# Design review: an antibody Fv against bacterial holo-[acyl-carrier-protein] synthase

This site on bacterial holo-[acyl-carrier-protein] synthase posed a mixed chemical problem. It offered an alanine-rich helix, strands with exposed backbone and small hydrophobic side chains, and several glutamates. A binder had to cover the nonpolar patches while finding partners for any polar groups it shielded from water.

Target sequence: MIIGTGIDLVDIPRFERTLERTPRLLQRLFAPSERTLRLASLAARYAAKEALIKALGGSDGVHWTEIEIASEPSGRPVFVLSGSTAAVVAERGITSLHLSMSHDAGLATAFVVAEGAPL

Starting Fv: VH: QVQLVQSGAEVKKPGASVKVSCKASGYTFTNYFMNWVRQAPRQGLEWMGMIYAGSGLTRYAQKFKDRVTMTRDTSTSTVYMELSSLRSEDTAVYYCARDPETTNPNSKDYWGQGTLVTVSS VL: DIVMTQTPLSLSVTPGQPASISCRSSESSLYSSPSLYLYWYLHKPGQPPQLLIYLLSRRYSGVPDRFSGSGSGTDFTLKISRVEAEDVGVYYCMQYSFTSATFGGGTKVEIK

Backbone model:
């Protein structure tokens, strides 16, 4: 059963300027493993985290550094969650999160589907 | 710095219940899941369930869900695992374990020292 | 619940030789939890289990580079490029999901 969906679109040049203006934002928004990624990859992950929050229906109990976007060996992006963010997902009865990301033409986008077990 | 200290060994008769405690220190207790894992003699590790210390949310392995109850007390930073209707095959060492923070490459997992529960007639 | 099948049940290895341990998850885990949530533990008697590999292939802090994890879908492997005396113990895979965790049955590694 689909519990929620979310989509987000990020302007990469604008995202870069935001990071430049607020130097500590990198540490606030990204897991340590993500912080050395290239700008387009960071923007796509920002979009993914926003899309996840939309799929959850809000940000209550969600902490951005508890959300990592990692890759399976195939290159498929997946969420790795910890802390209160993992608890929010579990409390919603979510058993699967699906993520797709893309960037092109100065934009990054992500799409999230949250599924739960049939009740 | 991080410590998980469990209650002492117990001897129980079949049909009784046991409640094992796990006191946490050295970190923000309410931000983490605590797992319970056991190992019976000459057996492998067996996950029993977990509790989120922040909300009290629990998830139990199917094998134990009718007999196990996990609770926590945020004022003492302590989690409890109670197993009822004990059988001889419940004789095991019971561990509490905090999940590592998987998004932090310097994070550590932490395990309690283990609690031996012996069920004998 | 996910079932984790671990093979072999035991290995007897000459020091300095490679070792390989396999773990397979049940098919139902493919859609509810990504294969990335796969962990490897070493359990020596008298000690708590120690984490070796987390998130499929990431070595835990202080773990020697002779240990490596890999896999995809439902099939996972722990490799030890050169087994040393300190590597003796029982190895477990564990698959984690948002709602549960499951250990494999264990693989005992011994030195010949």
């Amino acid at each position: 059963m689909i519990i929620g969906t979310g989509i987000d679109l990020v302007d990469i040049p604008r995202f870069e300027r935001t990071l430049e203006r607020t130097p500590r934002l990198l540490q606030r928004l990204f897991a340590p493993s993500e912080r050395t990624l290239r700008l387009a990859s960071l923007a796509a992950r920002y979009a993914a985290k926003e899309a996840l929050i939309k799929a959850l229906g809000g940000s209550d109990g969600v902490h951005w550094t508890e959300i990592e976007i990692a890759s399976e060996p195939s290159g498929r992006p997946v969420f790795v969650l910890s802390g209160s963010t993992a608890a929010v997902v579990a409390e919603r009865g979510i058993t699967s999160l699906h993520l797709s990301m893309s960037h092109d033409a100065g934009l990054a986008t992500a799409f999230v589907v949250a599924e739960g077990a049939p009740l | 710095q991080v410590q998980l200290v469990q209650s002492g060994a117990e001897v129980k008769k079949p049909g009784a219940s046991v409640k094992v405690s796990c006191k946490a220190s050295g970190y923000t207790f309410t931000n983490y899941f605590m797992n319970w894992v056991r190992q019976a003699p000459r057996q492998g590790l067996e996950w029993m369930g977990m509790i989120y210390a922040g909300s009290g949310l629990t998830r139990y392995a199917q094998k134990f869900k009718d007999r196990v109850t996990m609770t926590r007390d945020t004022s003492t930073s302590t989690v409890y695992m109670e197993l009822s209707s004990l059988r001889s095959e419940d004789t095991a060492v019971y561990y509490c374990a905090r999940d590592p923070e998987t998004t932090n490459p310097n994070s550590k997992d932490y395990w309690g020292q283990g609690t031996l529960v012996t069920v004998s007639s | 619940d996910i079932v984790m099948t671990q093979t072999p049940l035991s290995l007897s290895v000459t020091p300095g030789q490679p070792a390989s341990i396999s773990c397979r998850s049940s098919e139902s885990s493919l859609y509810s939890s990504p294969s990335l949530y796969l962990y490897w533990y070493l359990h020596k008697p008298g000690q708590p289990p120690q984490l070796l590999i987390y998130l499929l292939s990431r070595r835990y802090s202080g773990v020697p580079d002779r240990f490596s994890g890999s896999g995809s879908g439902t099939d996972f492997t722990l490799k030890i490029s050169r087994v040393e005396a300190e590597d003796v113990g029982v190895y477990y895979c564990m698959q984690y999901s948002f709602t549960s965790a499951t250990f494999g049955g264990g693989t005992k590694v011994e030195i010949k």

All structures and changes in binding described here came from computation, not measurement. Binder residues are marked VH or VL and numbered sequentially along each chain. Each candidate was made from, and compared with, the best design so far, initially the starting Fv. Substitutions were carried forward only where stated.

## The alanine-rich helix and CDR-L1

Candidate 1 carried VH Y52D. This CDR-H2 tyrosine had rested against target G83, S84 and A87 and hydrogen-bonded to the backbone of S84. The substitution was predicted to impair binding severely. No reliable placement of the Fv emerged, but aspartate probably could neither cover these small residues nor reach the same backbone group.

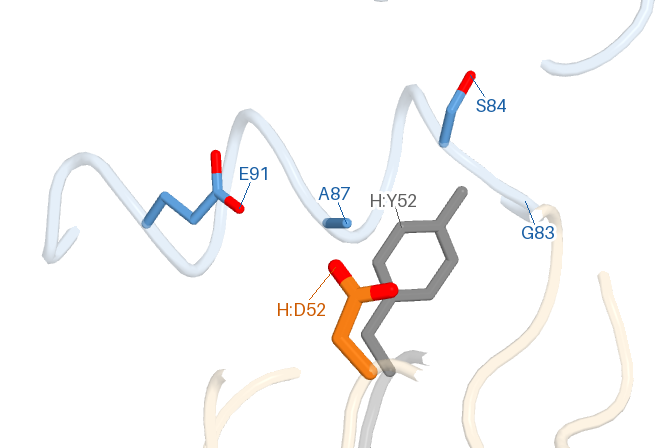
VH Y52D is laid onto the earlier pose beside target G83, S84, A87 and E91, with the old side chain gray, the new one orange and target residues blue. Only one of the repeated predictions is pictured each time, with dashes for its possible hydrogen bonds; the text follows the consensus of the predictions, so the two can differ.

Candidate 2 introduced VH F33L in CDR-H1, where the ring had lain against target A86 and A87. The change was computed to be unfavorable, and the binding geometry became uncertain. Alanines project very little from a helix, so the smaller leucine may have left a gap.

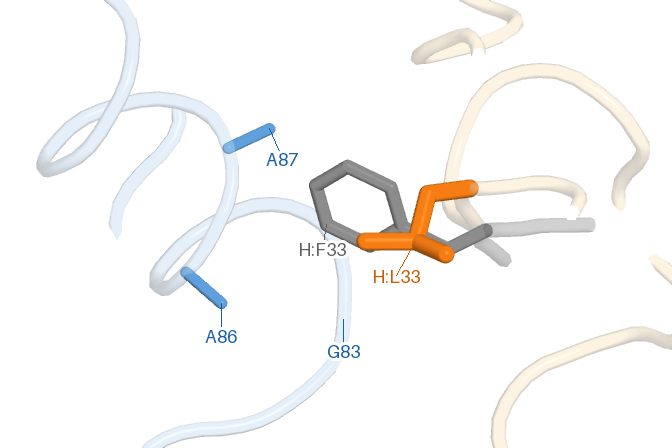
VH F33L is shown with target G83, A86 and A87.

In candidate 3, VL S32Y replaced a CDR-L1 serine that only grazed target S96. It underperformed in silico, without a dependable model of the complex. A bulky ring may have been hard to accommodate where this loop approached the target strand.

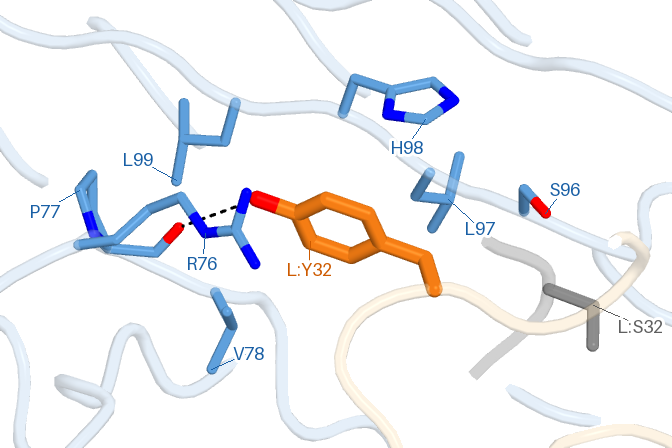
VL S32Y appears near target R76, V78, S96, L97 and H98.

Candidate 4 combined VH S55K and VL S35R. The VH serine had hydrogen-bonded to target E91, and the VL serine to target E72 through both backbone and side chain. The pair was predicted to destabilize the complex, and its contacts could not be assigned. Despite their complementary charge, long basic side chains may have fitted poorly where short hydroxyl-bearing ones had served, though neither substitution was tested alone.

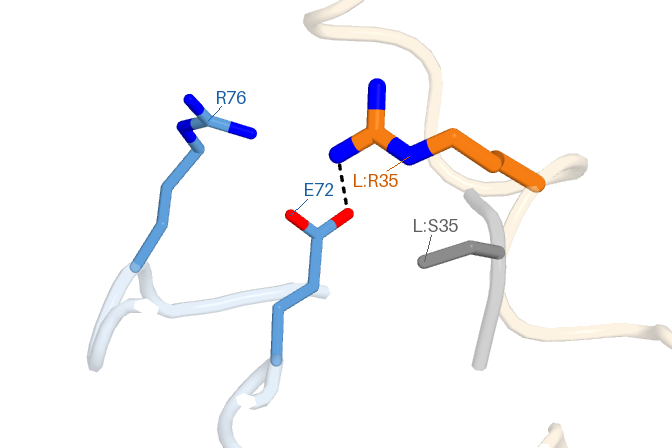
VL S35R is drawn with target E72 and R76.

Candidate 5 made the substitution VH F33W, enlarging the ring that met target A86 and A87. Predicted binding was essentially unchanged, and phenylalanine stayed. Tryptophan kept the contact with A87 but not A86, and the hydrogen bond from VH S55 to target E91 disappeared. Set beside the leucine result, this suggested that an aromatic face mattered here, while extra size brought no net benefit.

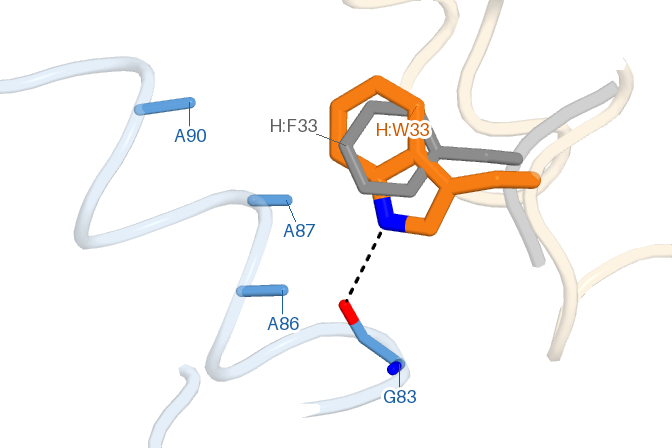
VH F33W is shown beside target G83, A86, A87 and A90.

## CDR-H3 and the aromatic contacts

Candidate 6 carried VH T103N, at a CDR-H3 threonine that touched target A31. The substitution was computed to be unfavorable and left the Fv without a well-defined position. Asparagine lacks threonine's methyl group and branching near the backbone, either of which may have helped the loop fit.

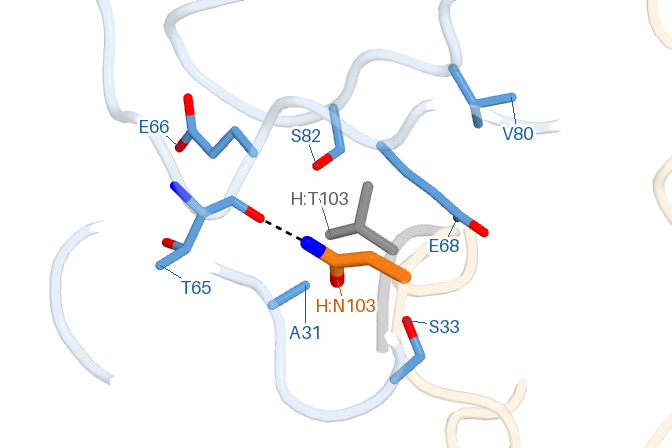
VH T103N appears among target residues including A31, E66, V80 and S82.

Candidate 7 paired VH F33I with VL Y37F. The VH ring had covered target A86 and A87, while the VL tyrosine had hydrogen-bonded to the backbone of target F79 and L81. This candidate underperformed by a wide margin in silico and gave no trustworthy structure. Losing the ring, the hydroxyl or both could have been responsible.

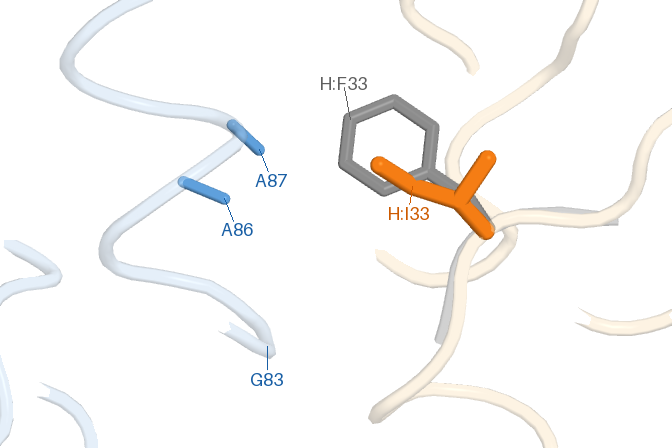
VH F33I is drawn with target G83, A86 and A87.

Candidate 8 brought together VH N31D and VL F98Y. The asparagine had only brushed target G83 and S84, whereas the CDR-L3 phenylalanine had nestled among target L81, V89, T95 and L97. Together they were predicted to impair binding, with the new contacts unresolved. A hydroxyl could be costly in that largely nonpolar patch, but the added VH charge could not be excluded as a cause.

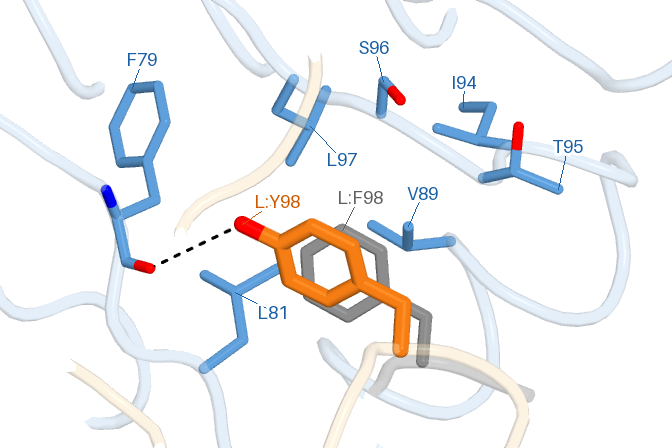
VL F98Y is shown among target residues including L81, V89, T95 and L97.

In candidate 9, VH F33L and VH Y52L replaced the rings that together covered target G83, S84, A86 and A87. The combination was computed to be strongly unfavorable, and no convincing pose was found. It fell further than VH F33L alone, which suggested that leucine was also a poor stand-in for the tyrosine.

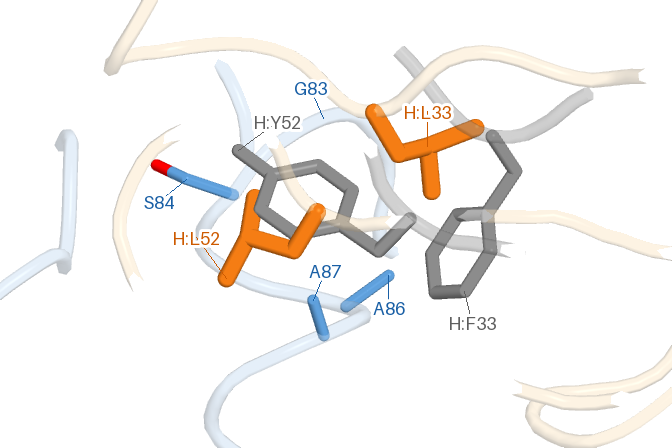
VH Y52L and VH F33L appear with target G83, S84, A86 and A87.

Candidate 10, VH Y52A, trimmed the tyrosine over target G83, S84 and A87 to a methyl group. This was predicted to destabilize the complex greatly, and the binding mode was again uncertain. With acidic, aliphatic and small replacements all faring poorly, the likeliest common cause was loss of the ring and its hydrogen bond.

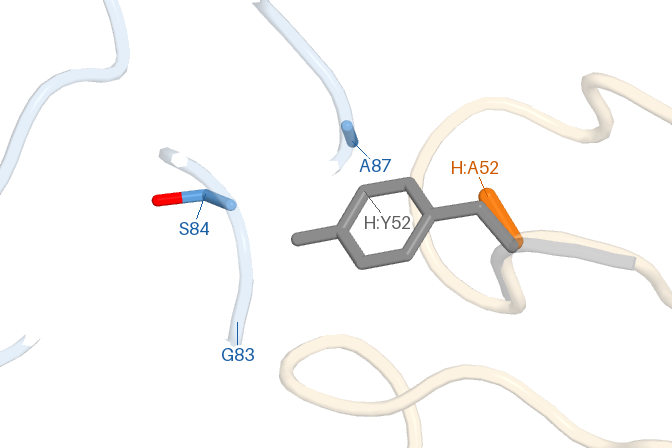
VH Y52A is laid onto the earlier pose beside target G83, S84 and A87.

## Around target E68 and E91

Candidate 11 introduced VL R58K in CDR-L2, where arginine had formed a salt bridge with target E68. The exchange was predicted to impair binding sharply, and no reliable structure was available to explain it. Since the charge was preserved, arginine's reach or its flat, hydrogen-bonding guanidinium group probably mattered.

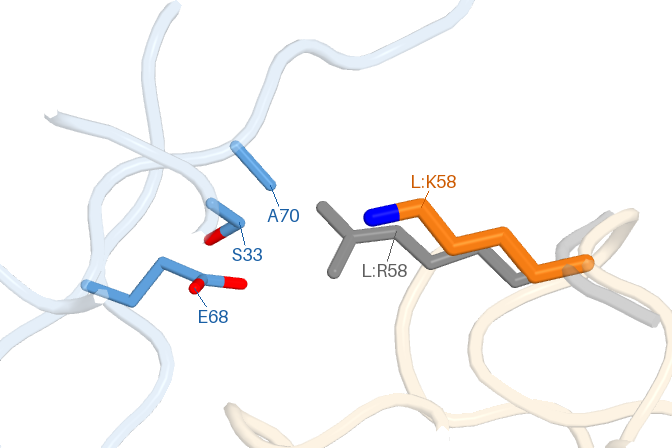
VL R58K is drawn with target S33, E68 and A70.

Candidate 12 combined VH L57V and VH N104D. The leucine had leaned on target E91, and the asparagine had made no persistent target contact. The modelled interface improved greatly, and this became the best design so far, carrying both substitutions forward.

Valine touched target A87 and A90 as well as E91, while the aspartate still had no steady partner on the target. New hydrogen bonds joined VH E101 to target S82 and the VL L36 backbone to target E72, although VL Y37 and VL F98 both lost their contacts with target L81. The compact valine may have seated more closely on the helix, or the aspartate may have influenced the shape of CDR-H3. Their contributions were not separated.

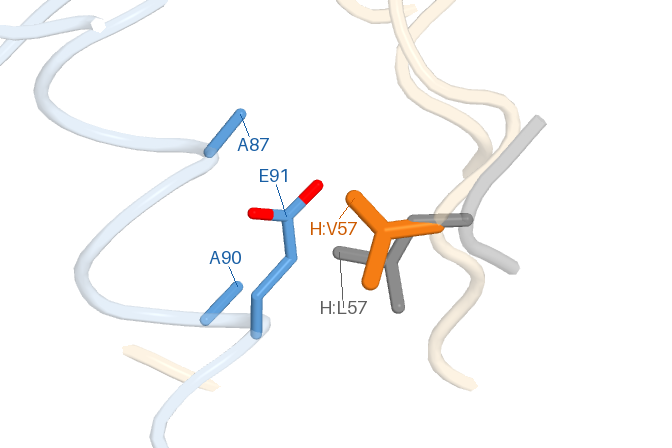
VH L57V is shown with target A87, A90 and E91.

## The VL loops and neighboring CDR-H3

Candidate 13 carried VL Y31N and VL P34V, at residues that had touched target H98 and V78, respectively. The modelled interface deteriorated. Neither replacement held a steady contact, the backbone hydrogen bonds from VL S35 and VL L36 to target E72 were lost, and VH E101 released target S82. Removing the aromatic ring, the proline's rigidity or both may have unsettled CDR-L1.

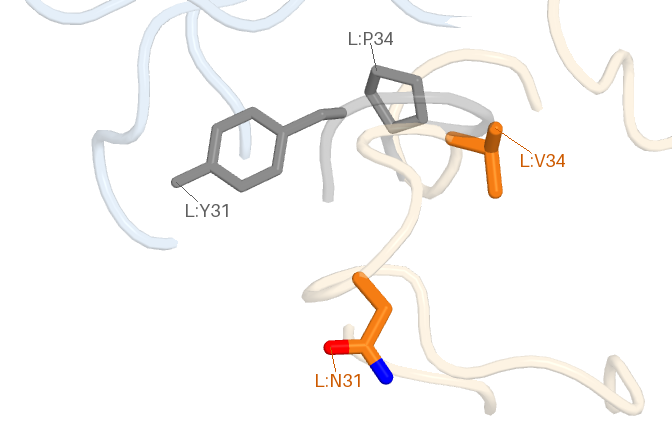
VL Y31N and VL P34V are shown with the old binder laid onto the new pose and no target residue close enough to draw.

Candidate 14 made the substitution VL Y96A, at a CDR-L3 tyrosine with no lasting target contact. It was computed to be highly unfavorable in this background, and the Fv could not be placed with confidence. Direct contacts did not explain the result, so an effect on packing within the Fv was one possibility.

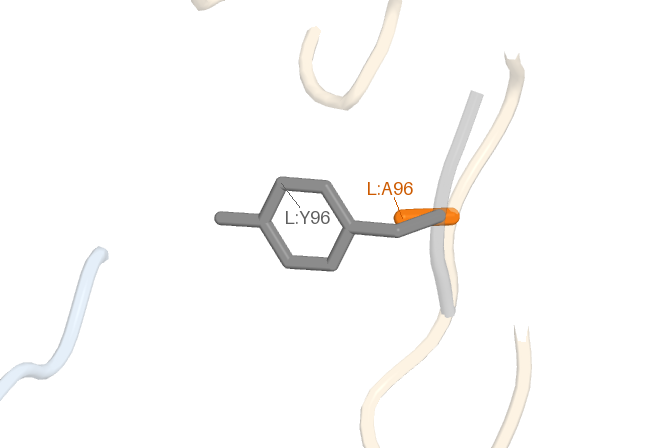
VL Y96A is shown with no target residue near enough to draw.

In candidate 15, VH E101Q removed the charge from the CDR-H3 residue that hydrogen-bonded to target S82. It was predicted to improve binding and was carried forward. Glutamine rested against S82 without that hydrogen bond, and VH T103 gained a contact with target V80. A neutral amide may have been less costly to shield from water than a carboxylate.

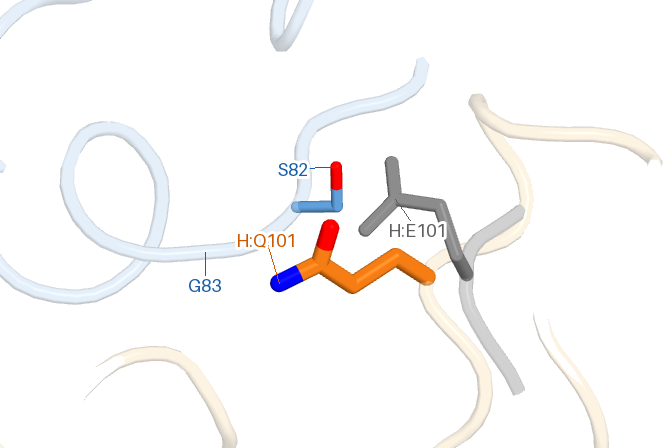
VH E101Q appears beside target S82 and G83.

Candidate 16 introduced VL L56I at the CDR-L2 leucine lying against target P73. In silico, it underperformed the best design so far by a large margin. Isoleucine still touched P73, but the VL L36 backbone lost its hydrogen bond to target E72. Branching closer to the backbone may have nudged the adjacent loop, though the contacts only partly accounted for so large an effect.

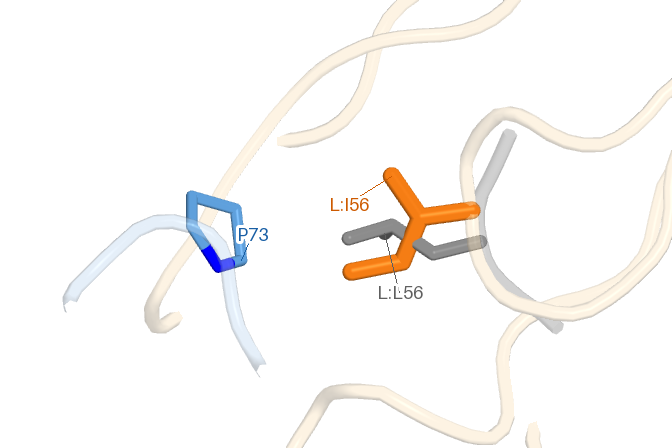
VL L56I is drawn with target P73.

Candidate 17 applied VL Y96A to the design containing VH Q101, in which the tyrosine still had no steady target contact. Here it was predicted to stabilize the complex and was kept. Alanine made no steady contact either, but VL Y31 gained packing and a backbone-to-backbone hydrogen bond with target L97, and VL S32 settled against target S96. The VL S35 side chain lost its hydrogen bond to target E72.

Only VH E101Q distinguished this candidate from candidate 14, so the two positions appeared to be coupled. The tyrosine may have been needed alongside the charged glutamate, whereas with glutamine its removal may have let CDR-L1 shift toward the strand.

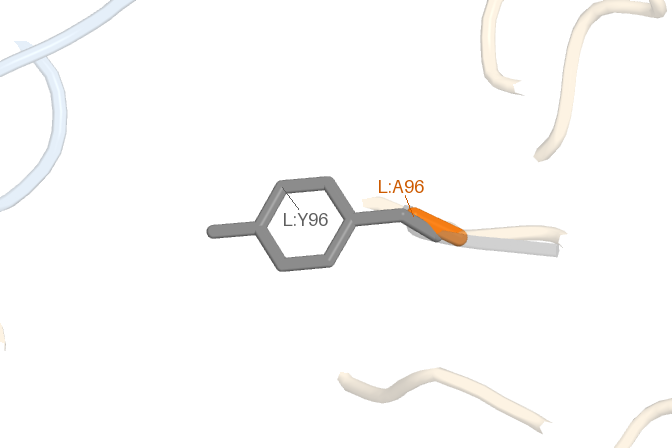
VL Y96A is shown in the VH Q101 background, with no target residue close enough to draw.

## The whole interface

Candidate 17 was the best design overall, carrying VH L57V, VH E101Q, VH N104D and VL Y96A. It far outperformed the starting Fv in silico, and its interface was modelled with confidence.

Final Fv: VH: QVQLVQSGAEVKKPGASVKVSCKASGYTFTNYFMNWVRQAPRQGLEWMGMIYAGSGVTRYAQKFKDRVTMTRDTSTSTVYMELSSLRSEDTAVYYCARDPQTTDPNSKDYWGQGTLVTVSS VL: DIVMTQTPLSLSVTPGQPASISCRSSESSLYSSPSLYLYWYLHKPGQPPQLLIYLLSRRYSGVPDRFSGSGSGTDFTLKISRVEAEDVGVYYCMQASFTSATFGGGTKVEIK

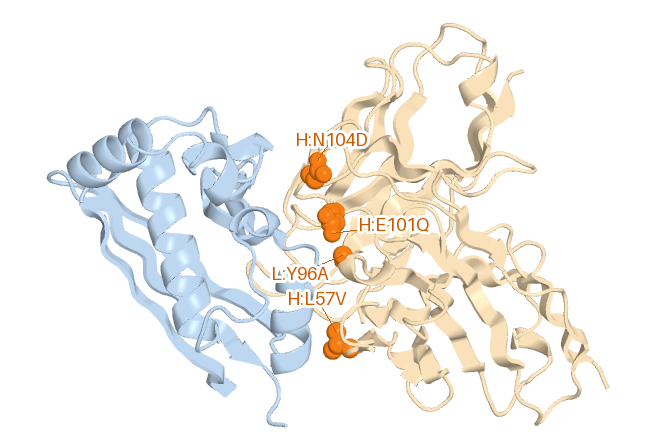
The final complex is shown with the target pale blue, the binder pale orange and the side chains that differ from the start as orange spheres.

## What the helix and strands favored

Along the target helix and its preceding loop, the predictions favored an aromatic ring at VH 33 and tyrosine at VH 52. They also favored compact valine at VH 57, tested only alongside VH D104. Near target V80 and S82, they preferred neutral glutamine at VH 101 and threonine at VH 103.

Along the strands, they favored arginine at VL 58 for target E68 and leucine at VL 56 against target P73. The best model also used backbone hydrogen bonds from CDR-L1 to target E72 and L97. It kept serines at VH 55 and VL 35, tyrosines at VL 31 and VL 37, proline at VL 34 and a nonpolar ring at VL 98, although these were probed only in paired substitutions.

The predictions argued against removing the VH rings, placing a bulky ring at VL 32, or putting long cations at both VH 55 and VL 35 simply because glutamates lay opposite. Even conservative exchanges at VL 56 and VL 58 carried large computed penalties. Alanine at VL 96 was favored only with VH Q101 in place.